# A nanobody against a SnoaL-like domain

The surface covered by this nanobody belonged to a SnoaL-like domain-containing protein from Actinomycetes. It spanned helices, strands and loops, and mixed aromatic side chains with many acidic ones.

Target sequence: MEITEAEVVDAAAKMVEAFSNSRTDDYFACFAEDATFLFHPEDRRLESRSAYRALWETWIEGGWKVTDCKSTNRRIQLHGPIALLTHDVETHTEENGTRETSFERETIVFAKNPDGSVSCLHEHLSVDPSLAK

Starting nanobody: QVQLQESGGGLVQAGGSLRLSCKASGIILRYYTMTWYRQAPGKERELVALITALGDIRTVDSVKGRFTISRDNVQNTVYLEMNNLKPEDTAVYYCNAKSGPHGTEYWGQGTQVTVSS

Modelled complex:
């Protein structure tokens, strides 16, 4: 099965919206069980959806939440059933009464599954080098 | 207001031991990745050890086997047990807390560790 640009756009929009509103079940439904993650503050690769979800839930329990996420500069490459999406991410969070805004670049790898559904296989999040000091 | 307060530093002879403590208030540390950093004069701050909210531990090679990070969730405190101390371990040691890639990063004021020959 080949993945289409429209399917990638829809999958990314669903993921960003769930993330933006801290809707844990909807957000984690976007990932394959064996998805992997590289996040710049984590010094180890997360090797599964379950591993990432476990950390996410500790953050939520500690009073952290995402309040908004703006996805811009989207670029999509299609390779049969696999797509690469890159975008710039402006993330707004709240934690114990403190609000933060971060500016990052992200690569998301999507795959079209045999049943026709689309899942994220990998996420790589890095700081924006133009803002790094 | 969130505060991280380090204690337990001091002067110790080479081969000796110290236990650093970092007591947190304003956050519940079990939900945070807690990291010890150190900075020697004229050098960049470097990671020493961390413990994630899930209890996963990382210790840098230069102190592996000598330093141990641990957490007491009842006392809301993270520790760094430092054994077989060497002069090159002399630095200001800082406690750091962060809950995720987009979370607020909290720092303590630091505690001095000085290891004499």

Numbering runs sequentially along each chain, not by an antibody scheme, and every swap was made in the nanobody. All structures and binding effects here, however plausible, were computed rather than measured.

## CDR3 and the target's aromatic residues

In trial 1, the modeled complex suggested that Y32F in CDR1 with P101R in CDR3 greatly tightened binding over the starting design, which had no reliable pose. F32 lay against target E95. R101 nestled among target F19, F39, W59, W64 and L125, hydrogen-bonded to Y27, and formed salt bridges with E106 and E123. Arginine plausibly suits such a pocket because it carries a positive charge at the end of a long aliphatic stem. The trial could not divide the credit, and both swaps were carried forward.

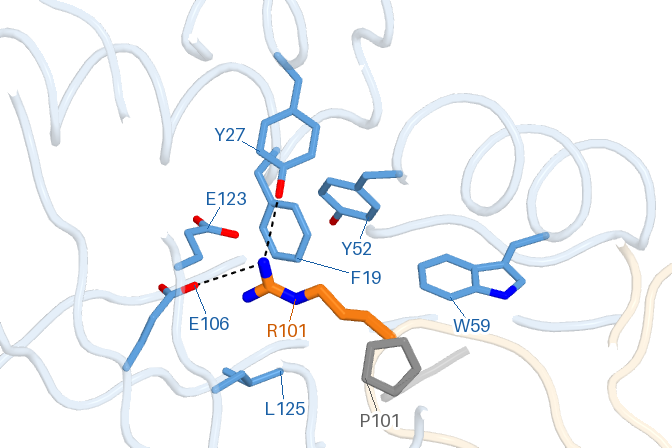
P101R, with the old side chain gray, the new one orange, and target residues including F19, Y27, W59, E106 and E123 blue. Here and below, any dashes link polar atoms that lie close in one sampled model; some don't hold up in repeat predictions, and the text doesn't count them.

In trial 2, G100D with H102L sharply lowered predicted binding, leaving no dependable pose. G100 had grazed target W59 and W64, while H102 had rested on target S102 and hydrogen-bonded to E104. Either an acid beside the aromatic rings or a leucine on polar ground could have been responsible.

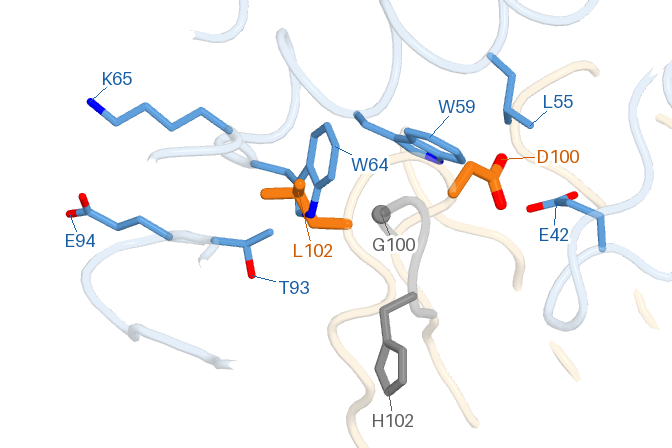
G100D and H102L laid onto the earlier pose, with target L55, W59, W64 and T93.

Trial 3 assessed K98E, whose predicted binding was weaker than that of the best design so far. K98 had lain against target P41 and donated a hydrogen bond to its backbone, which glutamate's carboxylate cannot do. E98 only brushed P41, and nanobody H102 and T104 lost their packing against target E104 and E100, suggesting that the loop had loosened.

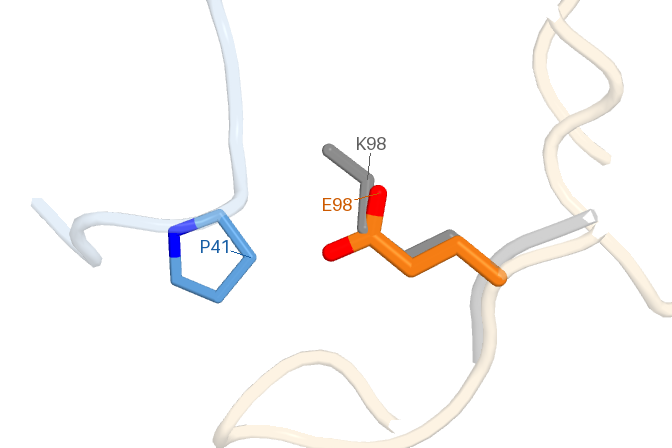
K98E beside target P41.

In trial 4, the model suggested that R101Y greatly loosened binding. No trustworthy pose remained. A tyrosine ring might seem at home among aromatics, but it could not replace arginine's salt bridges to target E106 and E123.

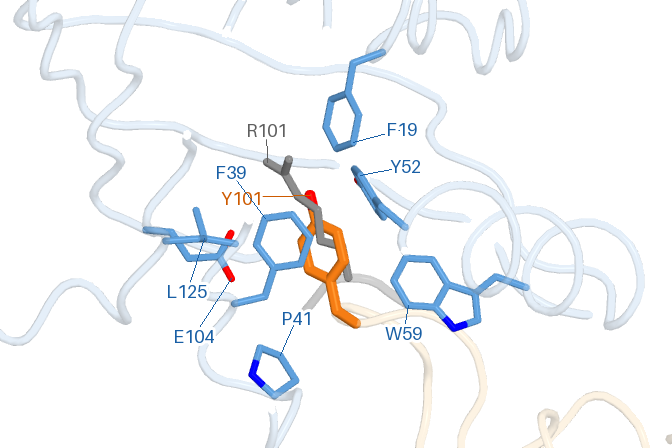
R101Y with target F19, F39, W59 and L125.

In trial 5, R101V cut predicted binding steeply, and the complex became uncertain. Valine is hydrophobic like the pocket's lining, but probably too short to fill it, and it offers the target's acids nothing.

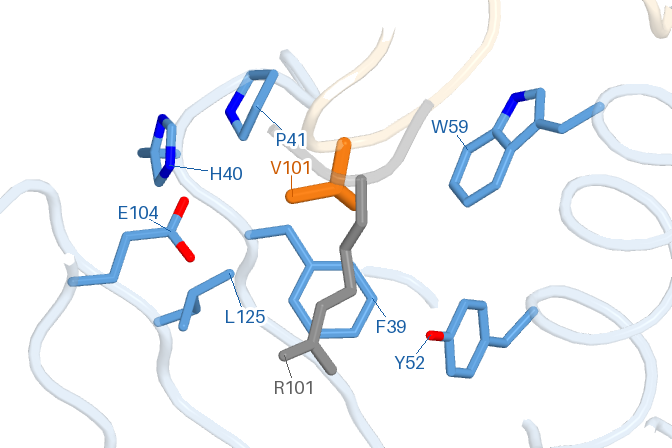
R101V with target F39, Y52, W59 and L125.

## The rim and the pocket

Trial 6 combined Y31G, R58I and S99D, and predicted binding was far weaker than for the best design so far. Y31 had covered target T58, E61 and G62, nanobody R58 had formed a salt bridge with target D43, and S99 had hydrogen-bonded to target E95. Removing a ring, deleting a charge and placing acid beside acid could each have cost the design its pose.

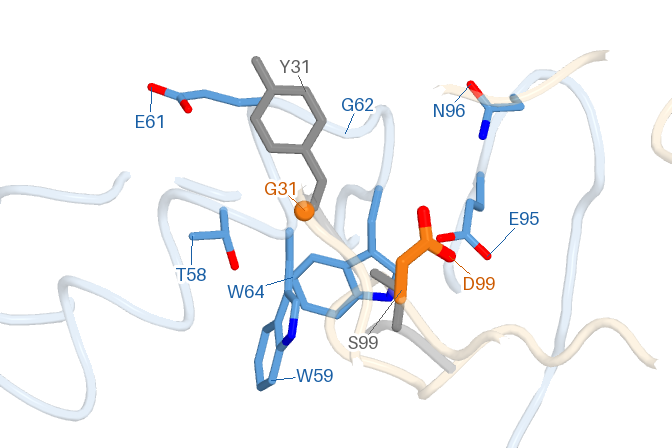
Y31G and S99D laid onto the earlier pose, with target T58, E61, G62 and E95.

In trial 7, modeling indicated that G100A with R101S loosened binding severely, with no credible pose. Serine lacks arginine's reach and charge, which probably sufficed, although alanine may also have crowded target W59 and W64.

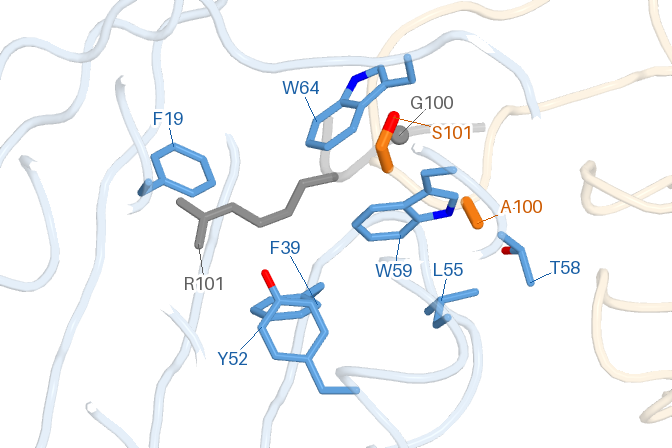
G100A and R101S laid onto the earlier pose, with target F19, F39, W59 and W64.

In trial 8, R30E with G103M greatly lowered predicted binding and left the pose unresolved. R30 had only skimmed target E61, and G103 target P41, so lost contacts explain little. Repulsion from E61, or methionine's bulk where the loop had a flexible glycine, may have mattered.

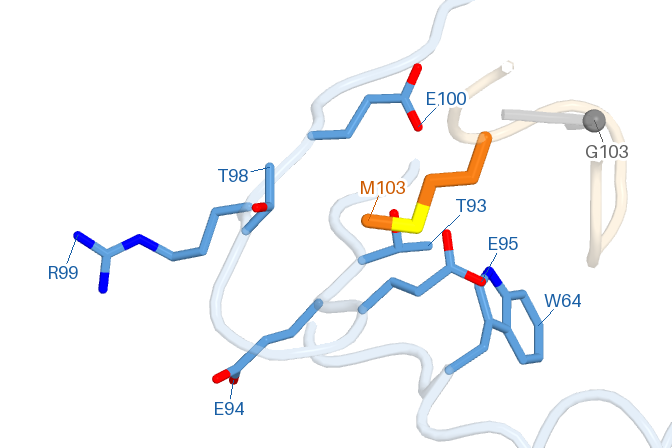
G103M laid onto the earlier pose, with target W64, T93, E95 and E100.

Trial 9 paired L54N in CDR2 with G100N, and computed binding was far weaker than for the best design so far. The nanobody docked differently. Position 54 lost its hydrophobic contact with target A54, while N100 left the tryptophans to lie against target E100 and make a backbone hydrogen bond with T93. These new contacts apparently did not make up for the old arrangement.

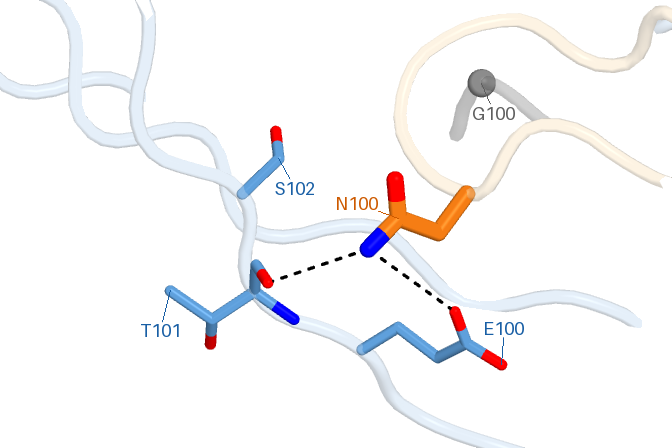
G100N with the old binder laid onto the new pose, near target E100, T101 and S102.

In trial 10, the model suggested that R101N greatly weakened binding, leaving no reliable pose. Asparagine can form hydrogen bonds, but it is short and neutral, so polarity alone seemed insufficient in the pocket.

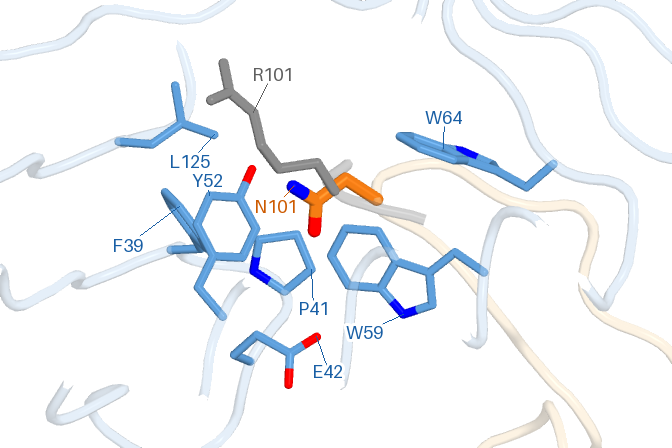
R101N with target F39, W59, W64 and L125.

In trial 11, R101V with T104N sharply reduced predicted binding, and no convincing pose emerged. T104 had rested on and hydrogen-bonded to target E100. Since R101V alone had done similar damage, this showed only that T104N did not rescue it.

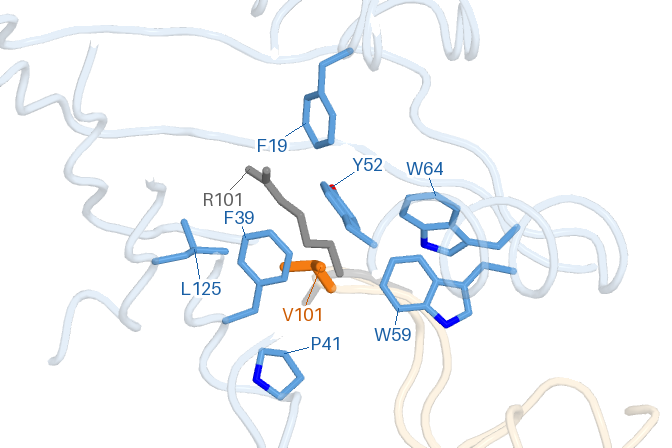
R101V with target F19, F39, W59 and W64.

Trial 12 assessed R101K, whose predicted binding was on par with that of the best design so far. Lysine reproduced the hydrophobic packing, the hydrogen bond to target Y27, and the salt bridges with E106 and E123. The pocket thus seemed to need a long, positively charged side chain rather than arginine specifically. With no clear gain, R101 stayed.

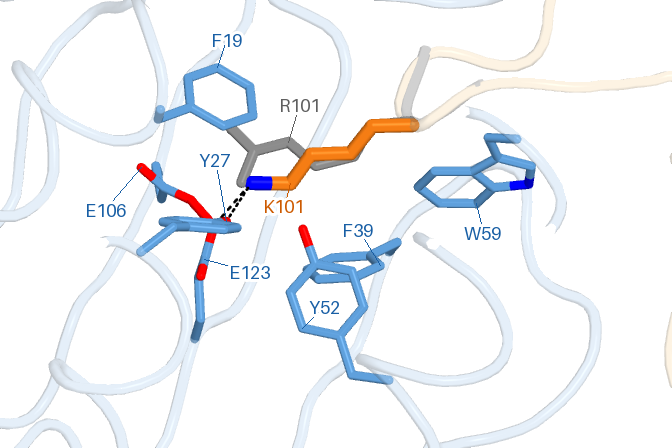
R101K with target F19, Y27, E106 and E123.

In trial 13, the modeling suggested that L50F, L54P and R101L together loosened binding drastically. The pose became uncertain, along with the contacts of L50 with target D43 and L54 with target A54. Leucine at 101 fitted the pattern of uncharged replacements, though the CDR2 swaps may have contributed.

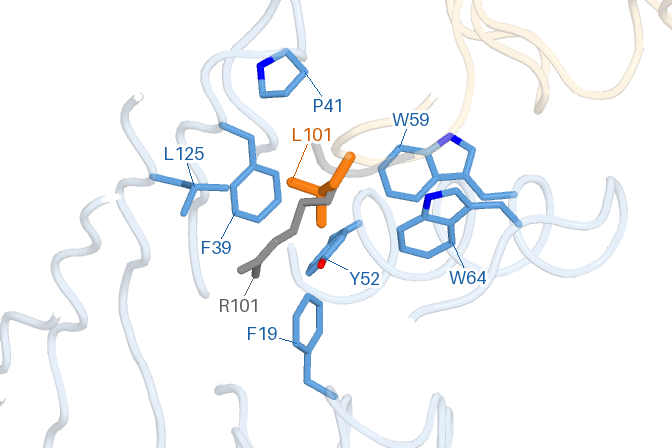
R101L with target F19, F39, W59 and L125.

In trial 14, H102G kept predicted binding about steady and was not adopted. Histidine's packing on target S102 and E104 and its hydrogen bond to E104 gave way to glancing contacts with H40, P41 and E104. Nanobody K98 also lost its hydrogen bond to P41. These bonds therefore looked dispensable here, and losing the latter probably did not fully explain trial 3.

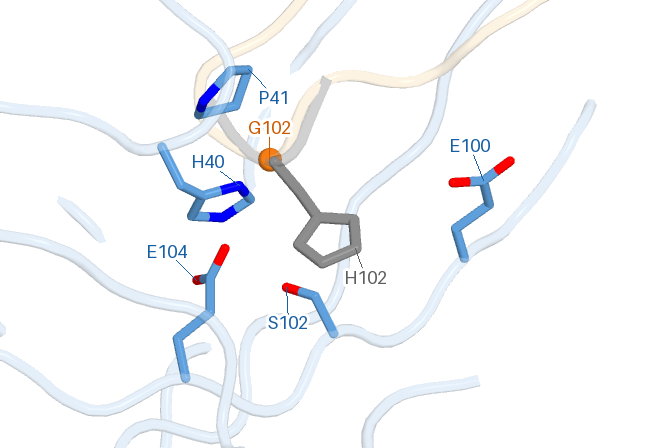
H102G with target H40, P41, S102 and E104.

## CDR2 and CDR1

Trial 15 brought together L50Y, L54Q and R58H, and predicted binding was weaker than for the best design so far. Y50 gained a hydrogen bond to target D43, and Q54 traded packing on target A54 for a hydrogen bond to T58. However, H58 lost arginine's salt bridge to D43 and its contact with the like-charged target R44, and nanobody K98 stopped packing against P41. The new hydrogen bonds apparently did not repay the losses.

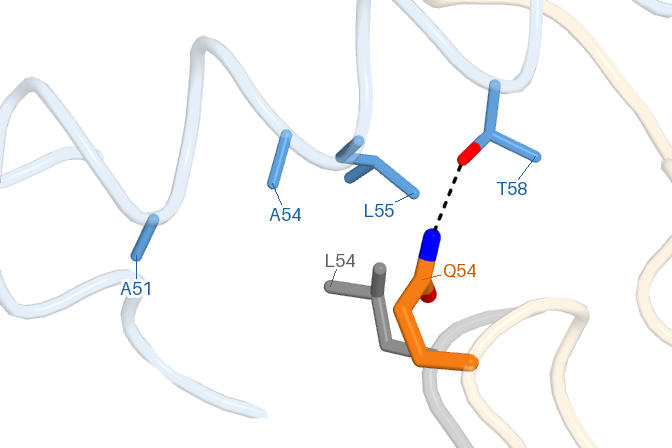
L54Q with target A51, A54, L55 and T58.

In trial 16, the modeled complex suggested that L29S tightened binding, and the swap was carried forward. Neither leucine nor serine touched the target consistently, so contacts did not explain the gain. An indirect effect on the shape of CDR1 is possible.

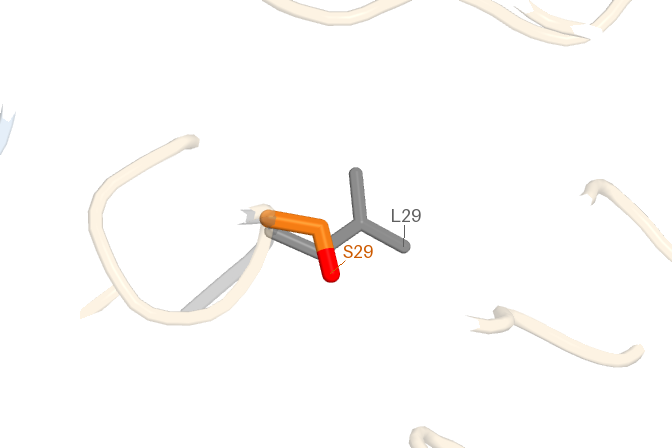
L29S, with no target residue close enough to be drawn.

In trial 17, I28D, T33K and K98E together raised predicted binding further, and all were kept. Position 28 made no lasting target contact before or after. E98 again merely brushed target P41, but K33 now hydrogen-bonded to the P41 backbone, whereas T33 had made no steady contact. Lysine from CDR1 may have taken over K98's role, which would reconcile this result with trial 3, though no swap was isolated here.

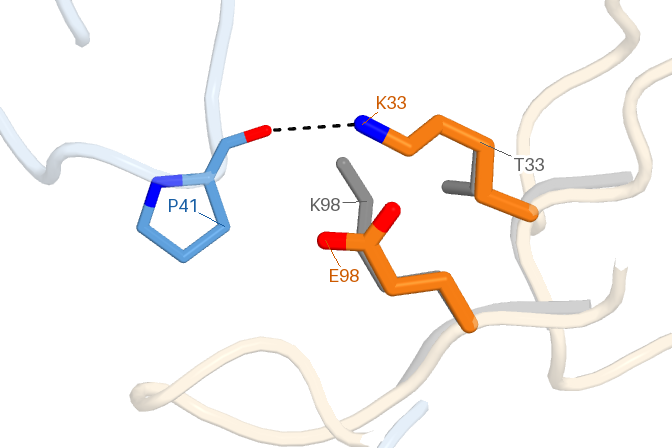
T33K and K98E beside target P41.

## The whole interface

The best design overall came from trial 17 and carried I28D, L29S, Y32F, T33K, K98E and P101R. It had a confidently modeled interface and was predicted to bind far better than the start.

Final nanobody: QVQLQESGGGLVQAGGSLRLSCKASGIDSRYFKMTWYRQAPGKERELVALITALGDIRTVDSVKGRFTISRDNVQNTVYLEMNNLKPEDTAVYYCNAESGRHGTEYWGQGTQVTVSS

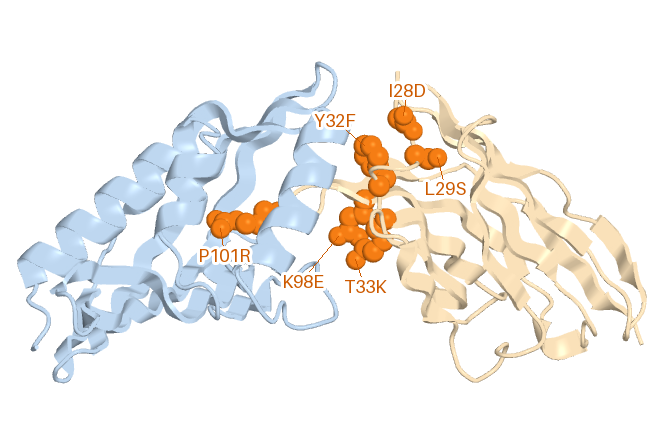
The final complex, with the target pale blue, the nanobody pale orange, and side chains that differ from the start as orange spheres.

Above all, the predictions favored arginine or lysine at nanobody position 101, long enough to cross the target's aromatic pocket and pair with E106 and E123. Every variant with an uncharged replacement there lost its pose.

Around that anchor, the favored design placed aromatic Y31 and hydrophobic A53 and L54 against the helical surface around target T58, and nanobody R58 against target D43. F32 packed against target E95, while the hydroxyl-bearing S99, Y106 and T104 hydrogen-bonded to target E95 or E100. A lysine at 33, or earlier at 98, reached the target's P41 backbone. Serine was preferred to leucine at 29, and position 102 tolerated glycine.

The predictions argued against K98E alone and, more tentatively because the swaps came in groups, against replacing G100 or G103, removing nanobody R58, making position 54 polar, or adding acids at 30 or 99 beside the target's own.